# Side-chain requirements for an antibody against a Lactiplantibacillus cupin

The target is a cupin type-2 domain-containing protein from Lactiplantibacillus. Its site spans several strands and adjoining loops, where small hydrophobic patches lie among polar and charged side chains.

Target sequence: MAVTKIDLKTTMNYQEHAITSKSFARKLGIELPFAMYAMAAGESISAEQSTLTRLFEVVDGTLTVRLATETDQEVHAGEMLVVPAHTVHTLVAEQPCQFIQLETK

The binder is an antibody Fv, which starts as: VH: QVQLVQSGAEVKKPGSSVKVSCKASGYTSDNYGMSWVRQAPGQGLEYLGIIYSVTDTANYNEKFKGRVTITADKSTSTAYMELSSLRSEDTAVYYCARQNFSHGPGGKNEEVWGQGTMVTVSS VL: DVVMTQSPLSLPVTLGQPASISCRSSQSVYFSKGINLLYWFQQRPGQSPRRLIYEASNRDSGVPDRFSGSGSGTDFTLKISRVEAEDVGVYYCMQTLKDPYTFGQGTKLEIK

In silico complex, binder last:
């Protein structure tokens, strides 16, 4: 595999009333999920969970992570949230945001 | 409106594999889950697993002990479920079902089911 | 696995009368912010399942308002205010809080 640089600030474009995404795992020969998302204001991703640990690194804006019976976690640009395996979560963009989602053991 | 069309009925021998396809047509979102559910003749519904379109990751019902593989091909809007090491107990109608996960302004929480694929496992 | 138990399993009903189906989960399916990850499906004879209710109480688009869902935590109910002939079929509850997703065993609704 070639050494690859990804420009996080220019990789994603927002789309009005939409969530755009780009997966990098297969293209880079990475076994585990590696994707970027751009969420327009008001968008959300329904409650889901993974068998792996999820790492959310916010690149732009603020990502709200809703968790079971707990206060929502706000993740600001430059911050990362670690969500353990088998933890149901909902992702909410009250304002536009972009983030990286990685999964690992 | 999204429609799901599944591949045709299959007759298989024990120990072989089957791969069922589920093609989406019409309006489609890129952020969805595609679930697979089966129903043995005269029986209830049994969940097999789901693939999440954005992450291309699947969660499986552990009951199937790694016999199930769920994949998707975004370029053809088609999801696949492969069940290996078939047993007579796997005789069932296999359904795909799609749910949009994105819930923005004007979006709808929709769920659509395929027509079902009969898989018969017999000697 | 979360076990979903439906009651009754067979439900004969006179046309125009109400019907009520109970679903109990072995664990709470409450997620957050008043949301329970509990769903109701209808399967008419010879047809694919159709989702009626999402998140315990919200009707899907195109579902008649005679269908309603209620409950929280471990106890849920699907009600049909006035049963019509087209309502014949099997009804399933399902939870999605814990993997694997699990269905109740089904309630067969029949017209007397």
């Amino acid at each position: 595999m070639a050494v690859t640089k990804i420009d996080l600030k220019t990789t994603m474009n927002y789309q009005e009333h939409a969530i755009t995404s780009k997966s990098f795992a297969r293209k880079l020969g990475i076994e585990l999920p590696f994707a970027m998302y751009a969420m327009a204001a008001g968008e959300s991703i329904s409650a889901e969970q993974s068998t792996l640990t999820r790492l959310f690194e916010v690149v732009d804006g603020t990502l709200t992570v809703r968790l079971a019976t707990e206060t929502d976690q706000e993740v600001h640009a430059g911050e990362m949230l670690v969500v353990p395996a088998h933890t149901v979560h909902t992702l909410v963009a009250e304002q536009p945001c972009q983030f990286i989602q990685l999964e690992t053991k | 409106q999204v429609q799901l069309v599944q591949s045709g009925a299959e007759v298989k021998k024990p120990g072989s594999s089957v791969k069922v396809s589920c093609k989406a047509s019409g309006y489609t979102s890129d952020n969805y889950g595609m679930s697979w559910v089966r129903q043995a003749p005269g029986q209830g519904l049994e969940y097999l697993g789901i693939i999440y379109s954005v992450t291309d990751t699947a969660n499986y019902n552990e009951k199937f002990k790694g016999r199930v593989t769920i994949t998707a091909d975004k370029s053809t809007s088609t999801a696949y479920m492969e069940l290996s090491s078939l047993r007579s107990e796997d005789t069932a109608v296999y359904y795909c079902a799609r749910q949009n996960f994105s819930h923005g302004p004007g979006g709808k929480n929709e769920e659509v089911w395929g027509q079902g694929t009969m898989v018969t496992v017999s000697s | 696995d979360v076990v979903m138990t439906q009651s009754p399993l067979s439900l004969p009903v006179t046309l125009g009368q109400p019907a009520s189906i109970s679903c109990r989960s072995s664990q709470s399916v409450y997620f957050s912010k008043g949301i329970n990850l509990l769903y109701w499906f209808q399967q008419r004879p010879g047809q694919s399942p159709r989702r009626l209710i999402y998140e315990a109480s919200n009707r899907d688009s195109g579902v008649p308002d005679r269908f309603s869902g209620s409950g929280s935590g471990t106890d849920f109910t699907l009600k049909i205010s006035r049963v019509e002939a087209e309502d014949v079929g099997v009804y399933y509850c399902m939870q999605t809080l814990k993997d694997p997703y699990t269905f109740g065993q089904g309630t067969k609704l029949e017209i007397k």

All structures and outcomes here are computational predictions, and none comes from an experiment. Numbering is sequential along each chain. Binder residues are marked heavy or light, and unmarked residues belong to the target. Each trial is compared with the template, the best design up to that point.

## 1. Heavy T55V and light K33Y

Heavy Thr55, in CDR-H2, grazes Pro33, Gln101 and Glu103, while light Lys33, in CDR-L1, rests against Arg66. Changing them to valine and tyrosine is predicted to be binding-neutral, so the template stays. The valine meets Pro33, and the tyrosine keeps Arg66 while adding hydrogen bonds with Glu70 and Asp72. These bonds may only repay the cost of displacing water.

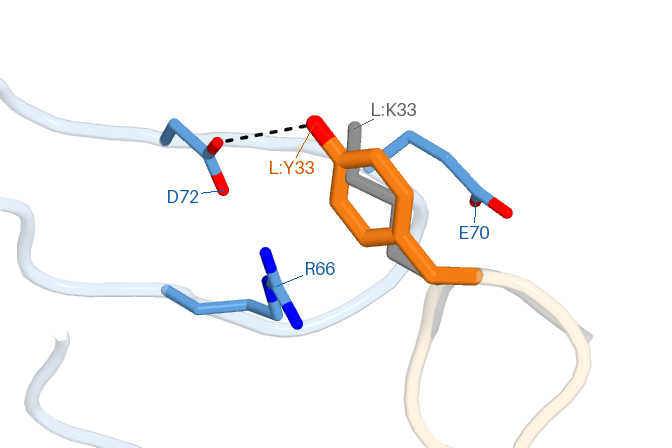
Light K33Y beside Arg66, Glu70 and Asp72, with the old side chain gray, the new one orange and target residues blue. These views use one predicted model apiece and draw its polar contacts as dashes; the discussion ignores those that don't recur across predictions.

## 2. Heavy T55I and heavy D56G

Isoleucine replaces the loosely engaged heavy Thr55, and glycine replaces heavy Asp56, which forms a salt bridge with Arg26. The pair likely leaves complex formation unaffected and is not kept. Isoleucine contacts Pro33, the bridge disappears, and light Asp99 gains a hydrogen bond to His86. Either the bridge contributes little or the new contacts offset it.

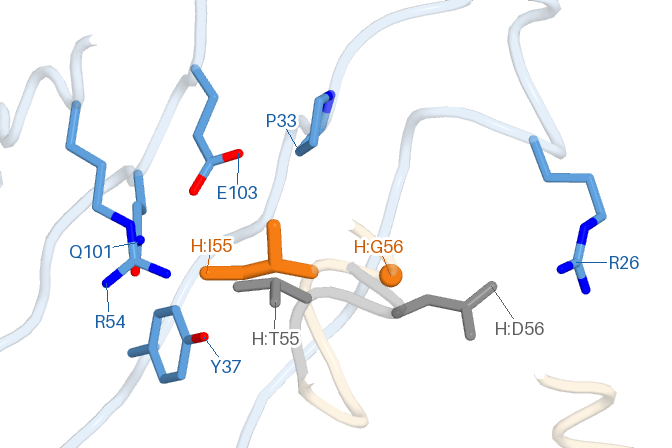
Heavy T55I and D56G near Arg26, Pro33 and Tyr37.

## 3. Heavy T55N and heavy F101L

Heavy Thr55, near Pro33, becomes asparagine, and heavy Phe101, which lies against Ser46 and bonds to it through the CDR-H3 backbone, becomes leucine. The predicted binding outlook is negative. Leucine retains only the bond between backbones, asparagine misses Pro33, and heavy His103 no longer leans on Ser46. Looser packing may be responsible, though neither change is isolated.

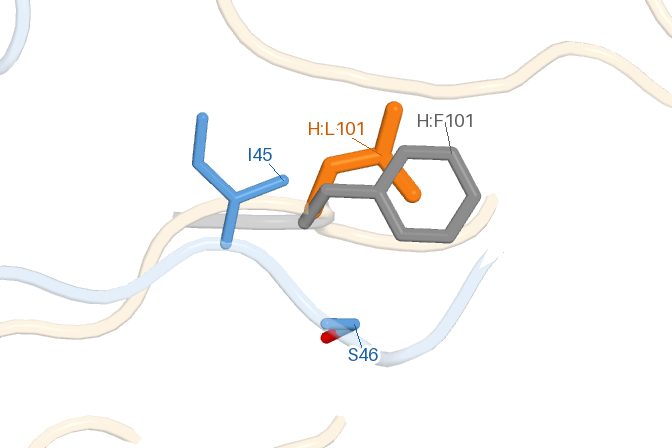
Heavy F101L beside Ile45 and Ser46.

## 4. Light F31L and light D99E

Light Phe31, in CDR-L1, sits among Ala47, Arg66, Leu67, Ala68, Val88 and His89, and light Asp99, in CDR-L3, touches Gln49. Were the binder to take on leucine and glutamate there, the expected result would be a loss of binding. Glutamate keeps Gln49, but leucine reaches only Leu67, Ala68 and Val88, and its loop neighbours release Arg66. The smaller side chain probably underfills this pocket.

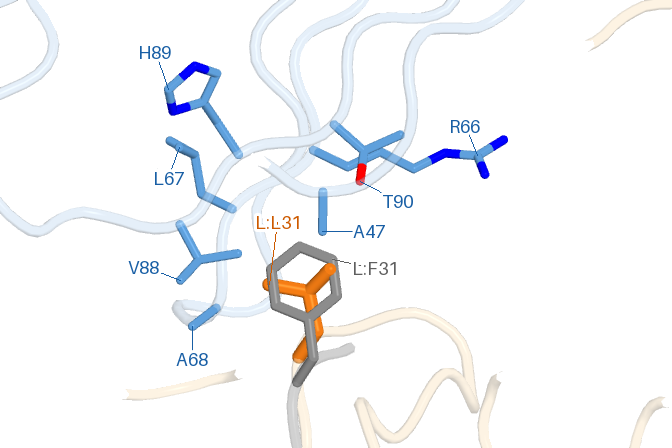
Light F31L among Ala47, Arg66, Leu67, Ala68, Val88 and His89.

## 5. Heavy T55Y and light L37T

Tyrosine replaces heavy Thr55 at the edge of Pro33, and threonine replaces light Leu37, a CDR-L1 residue covering Ala47. The combination is a predicted loss for binding. The complex cannot be placed reliably, so contacts offer no explanation. Crowding by the tyrosine and loss of hydrophobic cover are both possible.

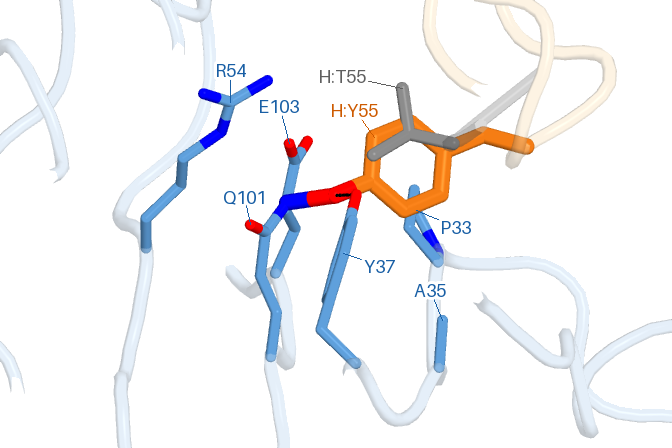
Heavy T55Y near Pro33, Tyr37, Gln101 and Glu103.

## 6. Light K33E and light L97W

Light Lys33, against Arg66, becomes glutamate, while light Leu97 in CDR-L3, which touches Val88 and bonds to Gln49 through its backbone, becomes tryptophan. These changes likely leave complex formation unaffected and are set aside. Tryptophan preserves the old contacts and adds Ala68, whereas glutamate stays on Arg66 but approaches the negative Asp72. Added packing and repulsion may cancel.

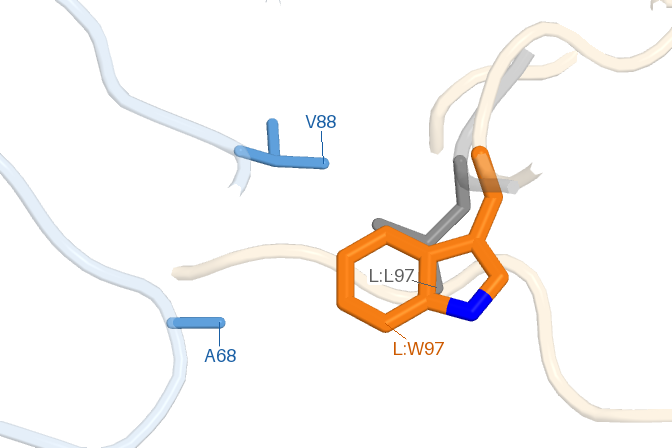
Light L97W beside Ala68 and Val88.

## 7. Heavy P105R

Heavy Pro105, which rests on Gly42 from CDR-H3, becomes arginine. The predicted binding outlook is neutral, and the starting design remains the template. Arginine reaches His17 and bonds to Glu43 through its backbone, but heavy His103 loses a hydrogen bond to Ser44, suggesting an even exchange.

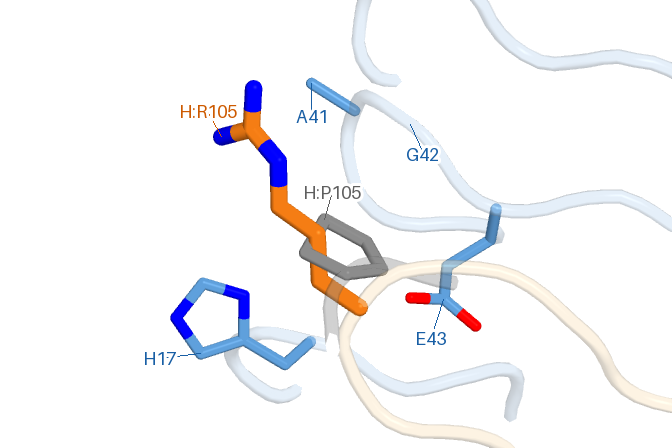
Heavy P105R near His17, Gly42 and Glu43.

## 8. Light F31L

Light Phe31, in the pocket between Arg66 and Val88, now becomes leucine with no accompanying change. Were the binder to adopt it, the modelled result would be weaker binding. No dependable arrangement of the complex emerges, but this loss belongs to the one substitution, supporting the inference that the pocket needs a broad aromatic ring.

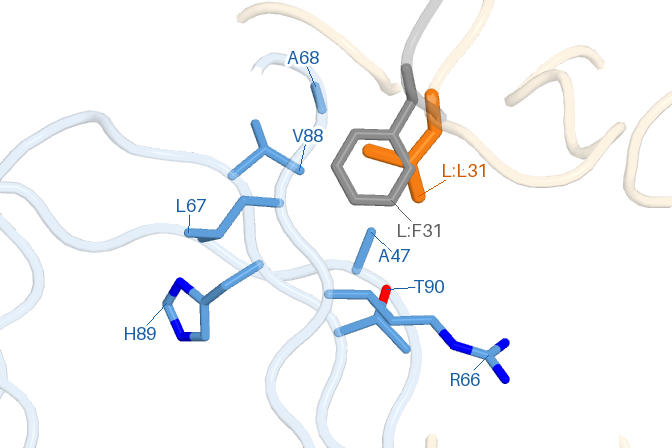
Light F31L with Ala47, Arg66, Val88 and His89 around it.

## 9. Heavy H103R and light D99E

Arginine replaces heavy His103, which hydrogen-bonds to Ser44 and Ser46, and glutamate replaces light Asp99 beside Gln49. The pair is a predicted gain for binding and enters the template. Arginine keeps the backbone bonds to Ser44 and lies along both serines, giving up the bond to Ser46, while glutamate still touches Gln49. A long cation may suit this acidic neighbourhood, although the credit cannot be divided.

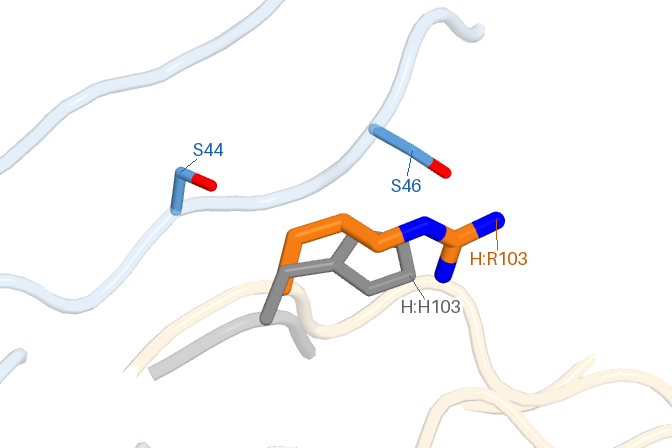
Heavy H103R beside Ser44 and Ser46.

## 10. Heavy G106K and light K33R

In the new template, heavy Gly106 bonds to Glu43 through the CDR-H3 backbone, and light Lys33 touches Arg66 and bonds to the Glu70 backbone. Changing them to lysine and arginine likely disfavors complex formation. The new lysine trades Glu43 for His17. Arginine forms a salt bridge with Asp72 but sits close to the positive Arg66, which light Phe31 releases. Repulsion or the loss of glycine's flexibility could outweigh the bridge.

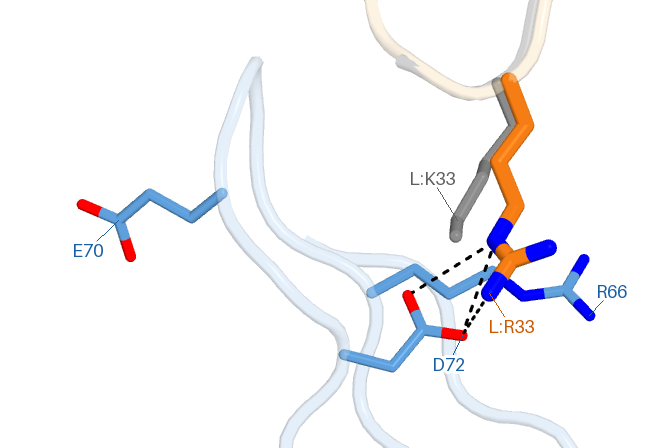
Light K33R near Arg66, Glu70 and Asp72.

## 11. Light S32P

Light Ser32, in CDR-L1, touches Arg66 and hydrogen-bonds to the backbone of Leu67 and Thr69. With proline in its place, the predicted binding outlook is negative. Proline lies along Leu67 to Glu70 but cannot donate a hydrogen bond, and heavy Phe101 also loses a bond to Ser46. Nonpolar contact seems a poor substitute against this exposed backbone.

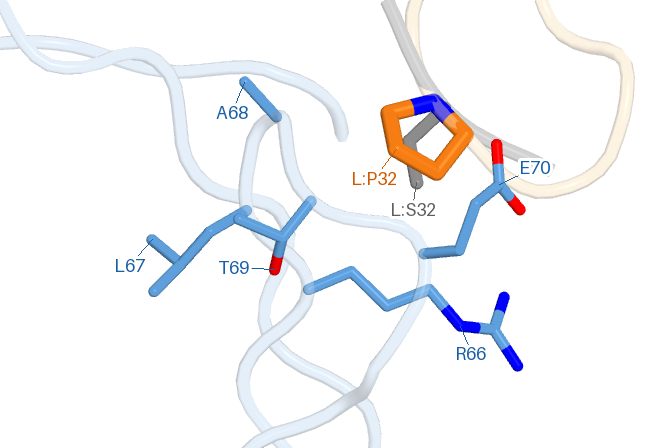
Light S32P beside the stretch from Arg66 to Glu70.

## 12. Heavy T55L and light F31L

Heavy Thr55 now rests on Pro33, and light Phe31 still occupies its pocket by Leu67 and Val88. Were both to become leucine, the expected result would be a large loss of binding. The modelled complex is too uncertain to interpret. Removing the ring is already unfavorable alone, and the heavy change may compound it, though the template also differs from that of trial 8.

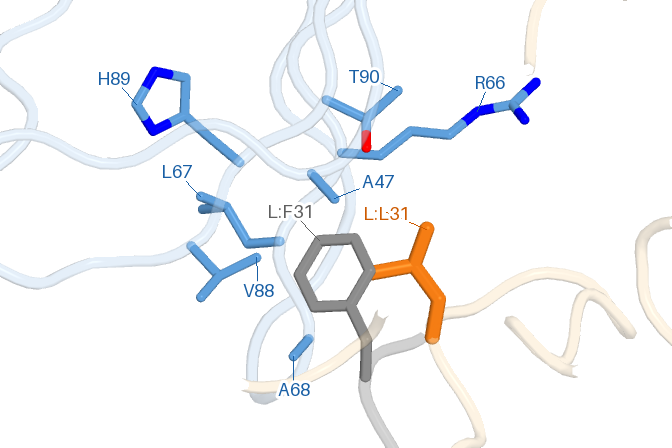
Light F31L near Arg66, Leu67, Ala68 and Val88.

## 13. Heavy G33R and heavy P105N

Heavy Gly33, in CDR-H1, has no lasting contact and becomes arginine, while heavy Pro105, against Gly42 and Glu43, becomes asparagine. Together they are a computed gain for binding, and both are carried forward.

Arginine forms a salt bridge with Glu48 and hydrogen bonds with Ser46 and the Ala47 backbone, whereas asparagine only skims the surface. Heavy Asn31 gains bonds to Ile19 and Ser21, and heavy Val54 to Ser23, as CDR-H3 cedes contacts at Ser46 and Glu48. The new charge pair is a plausible cause, but it is not tested alone.

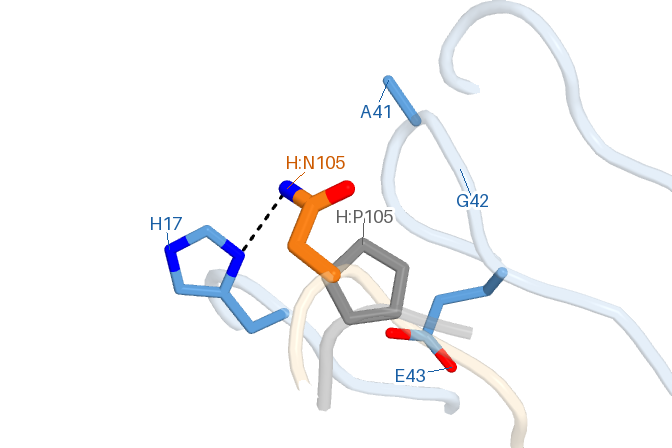
Heavy P105N near His17, Gly42 and Glu43.

## 14. Heavy F101M and light T96R

Methionine replaces heavy Phe101, now against Ile19 and Ile45, and arginine replaces light Thr96, which brushes Gln49 from CDR-L3. This likely leaves complex formation unaffected, and the template stands. Methionine contacts Tyr37 and Ile45 and bonds backbone to backbone with Ser46, while arginine finds no stable partner. A flexible hydrophobic chain may roughly stand in for the ring.

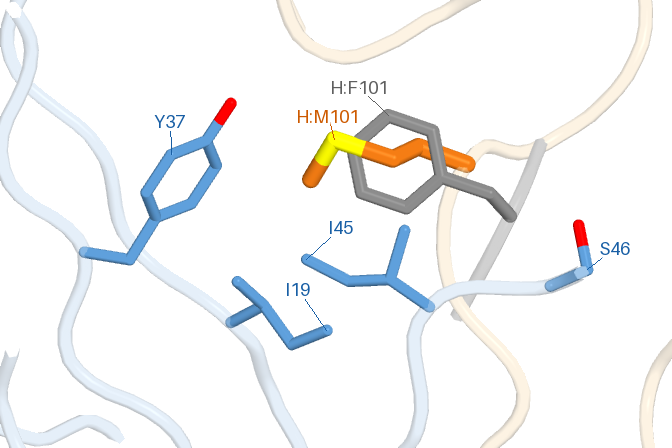
Heavy F101M among Ile19, Tyr37, Ile45 and Ser46.

## 15. Heavy F101Y

Heavy Phe101, on Ile19 and Ile45, acquires a hydroxyl by becoming tyrosine. The predicted binding outlook is positive, and the change joins the template. The ring leaves Ile19 but keeps Ile45, and the residue now hydrogen-bonds to Glu48. Elsewhere, light Lys33 exchanges its bond to the Glu70 backbone for a salt bridge with Asp72. Tyrosine probably suits a position where hydrophobic surface borders a carboxylate.

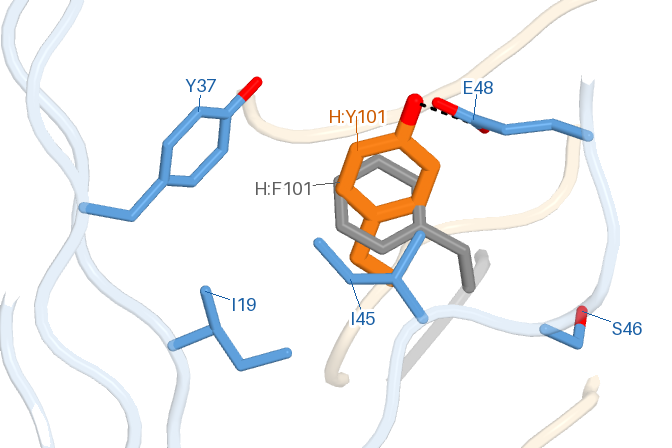
Heavy F101Y beside Ile19, Ile45 and Glu48.

## 16. Heavy D56G and heavy Y101F

Heavy Asp56, paired with Arg26, becomes glycine, and heavy Tyr101, bonded to Glu48, reverts to phenylalanine. Were the binder to take on both, the expected result would be a loss of binding. Both polar links vanish, and new contacts with Pro33, Tyr37 and Gln49 evidently do not compensate. This agrees with the hydroxyl's value in trial 15, though the glycine may also contribute.

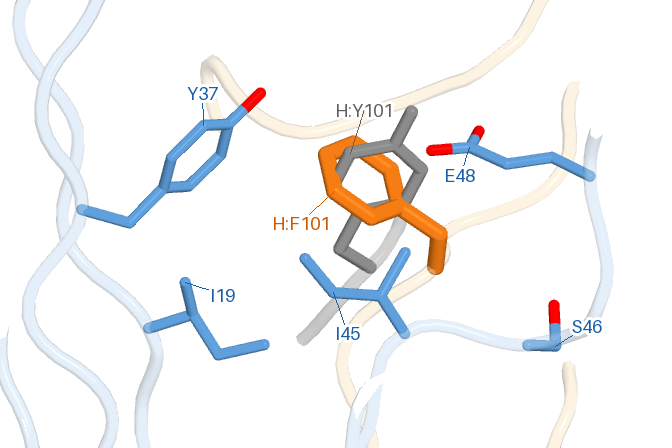
Heavy Y101F near Tyr37, Ile45 and Glu48.

## 17. Heavy Y52F

Heavy Tyr52, in CDR-H2, lies against Glu48 and hydrogen-bonds to the Gln49 backbone. Changing it to phenylalanine is a predicted gain for binding and is kept. The ring stays on Glu48, heavy Asn59 takes over the bond to Gln49 and touches Thr51, and heavy Thr57 settles on Pro33. Removing the hydroxyl may let the loop seat more closely.

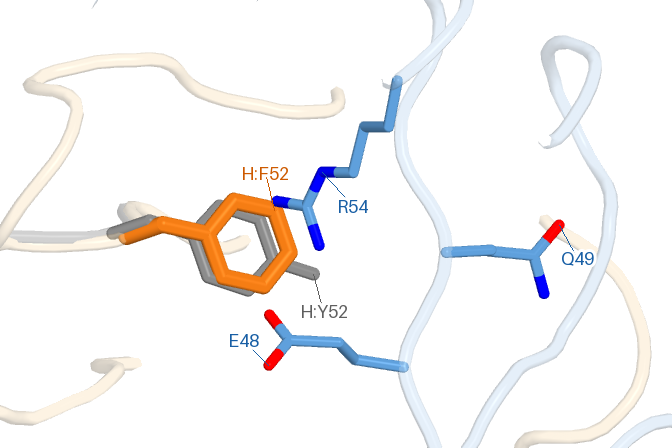
Heavy Y52F beside Glu48, Gln49 and Arg54.

## What the target asks of a binder

The best design comes from trial 17 and carries heavy G33R, Y52F, F101Y, H103R and P105N with light D99E. It is predicted to bind far better than the starting design.

Final sequence: VH: QVQLVQSGAEVKKPGSSVKVSCKASGYTSDNYRMSWVRQAPGQGLEYLGIIFSVTDTANYNEKFKGRVTITADKSTSTAYMELSSLRSEDTAVYYCARQNYSRGNGGKNEEVWGQGTMVTVSS VL: DVVMTQSPLSLPVTLGQPASISCRSSQSVYFSKGINLLYWFQQRPGQSPRRLIYEASNRDSGVPDRFSGSGSGTDFTLKISRVEAEDVGVYYCMQTLKEPYTFGQGTKLEIK

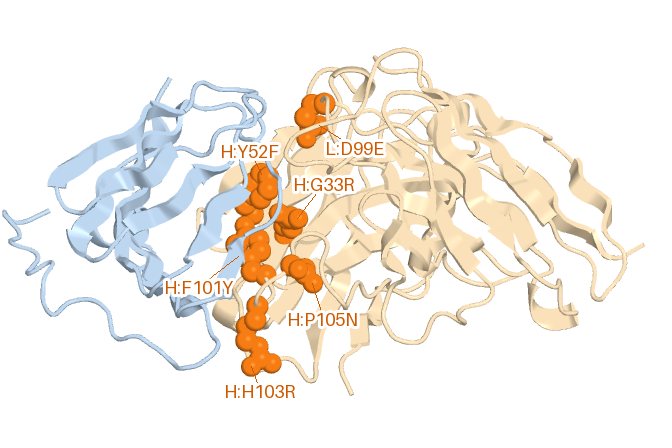
The final complex, with the target pale blue, the binder pale orange and side chains that differ from the start as orange spheres.

On the light chain, the predictions favor an aromatic ring at position 31, filling the pocket lined by Leu67, Ala68 and Val88, and a small hydrogen-bond donor at position 32. Light position 33 appears more tolerant, although neither tyrosine, glutamate nor arginine appears in an improved design.

On the heavy chain, they favor surrounding Glu48 with a cation at position 33, a tyrosine at 101 and a plain phenyl ring at 52. Backbone bonds from heavy Arg103 and heavy Gly104 hold Glu43 and Gly42, while heavy Asn31 and CDR-H2 cover the surface around Ser21 and Pro33. Support for the arginines at heavy 33 and 103 comes only from paired changes.

The predictions argue most directly against leucine at light 31 and proline at light 32, and none of the replacements at heavy 55 accompanies a gain. Added contacts alone are a poor guide here: the favored designs keep the aromatic pocket filled and give the target's exposed backbone and carboxylates suitable partners.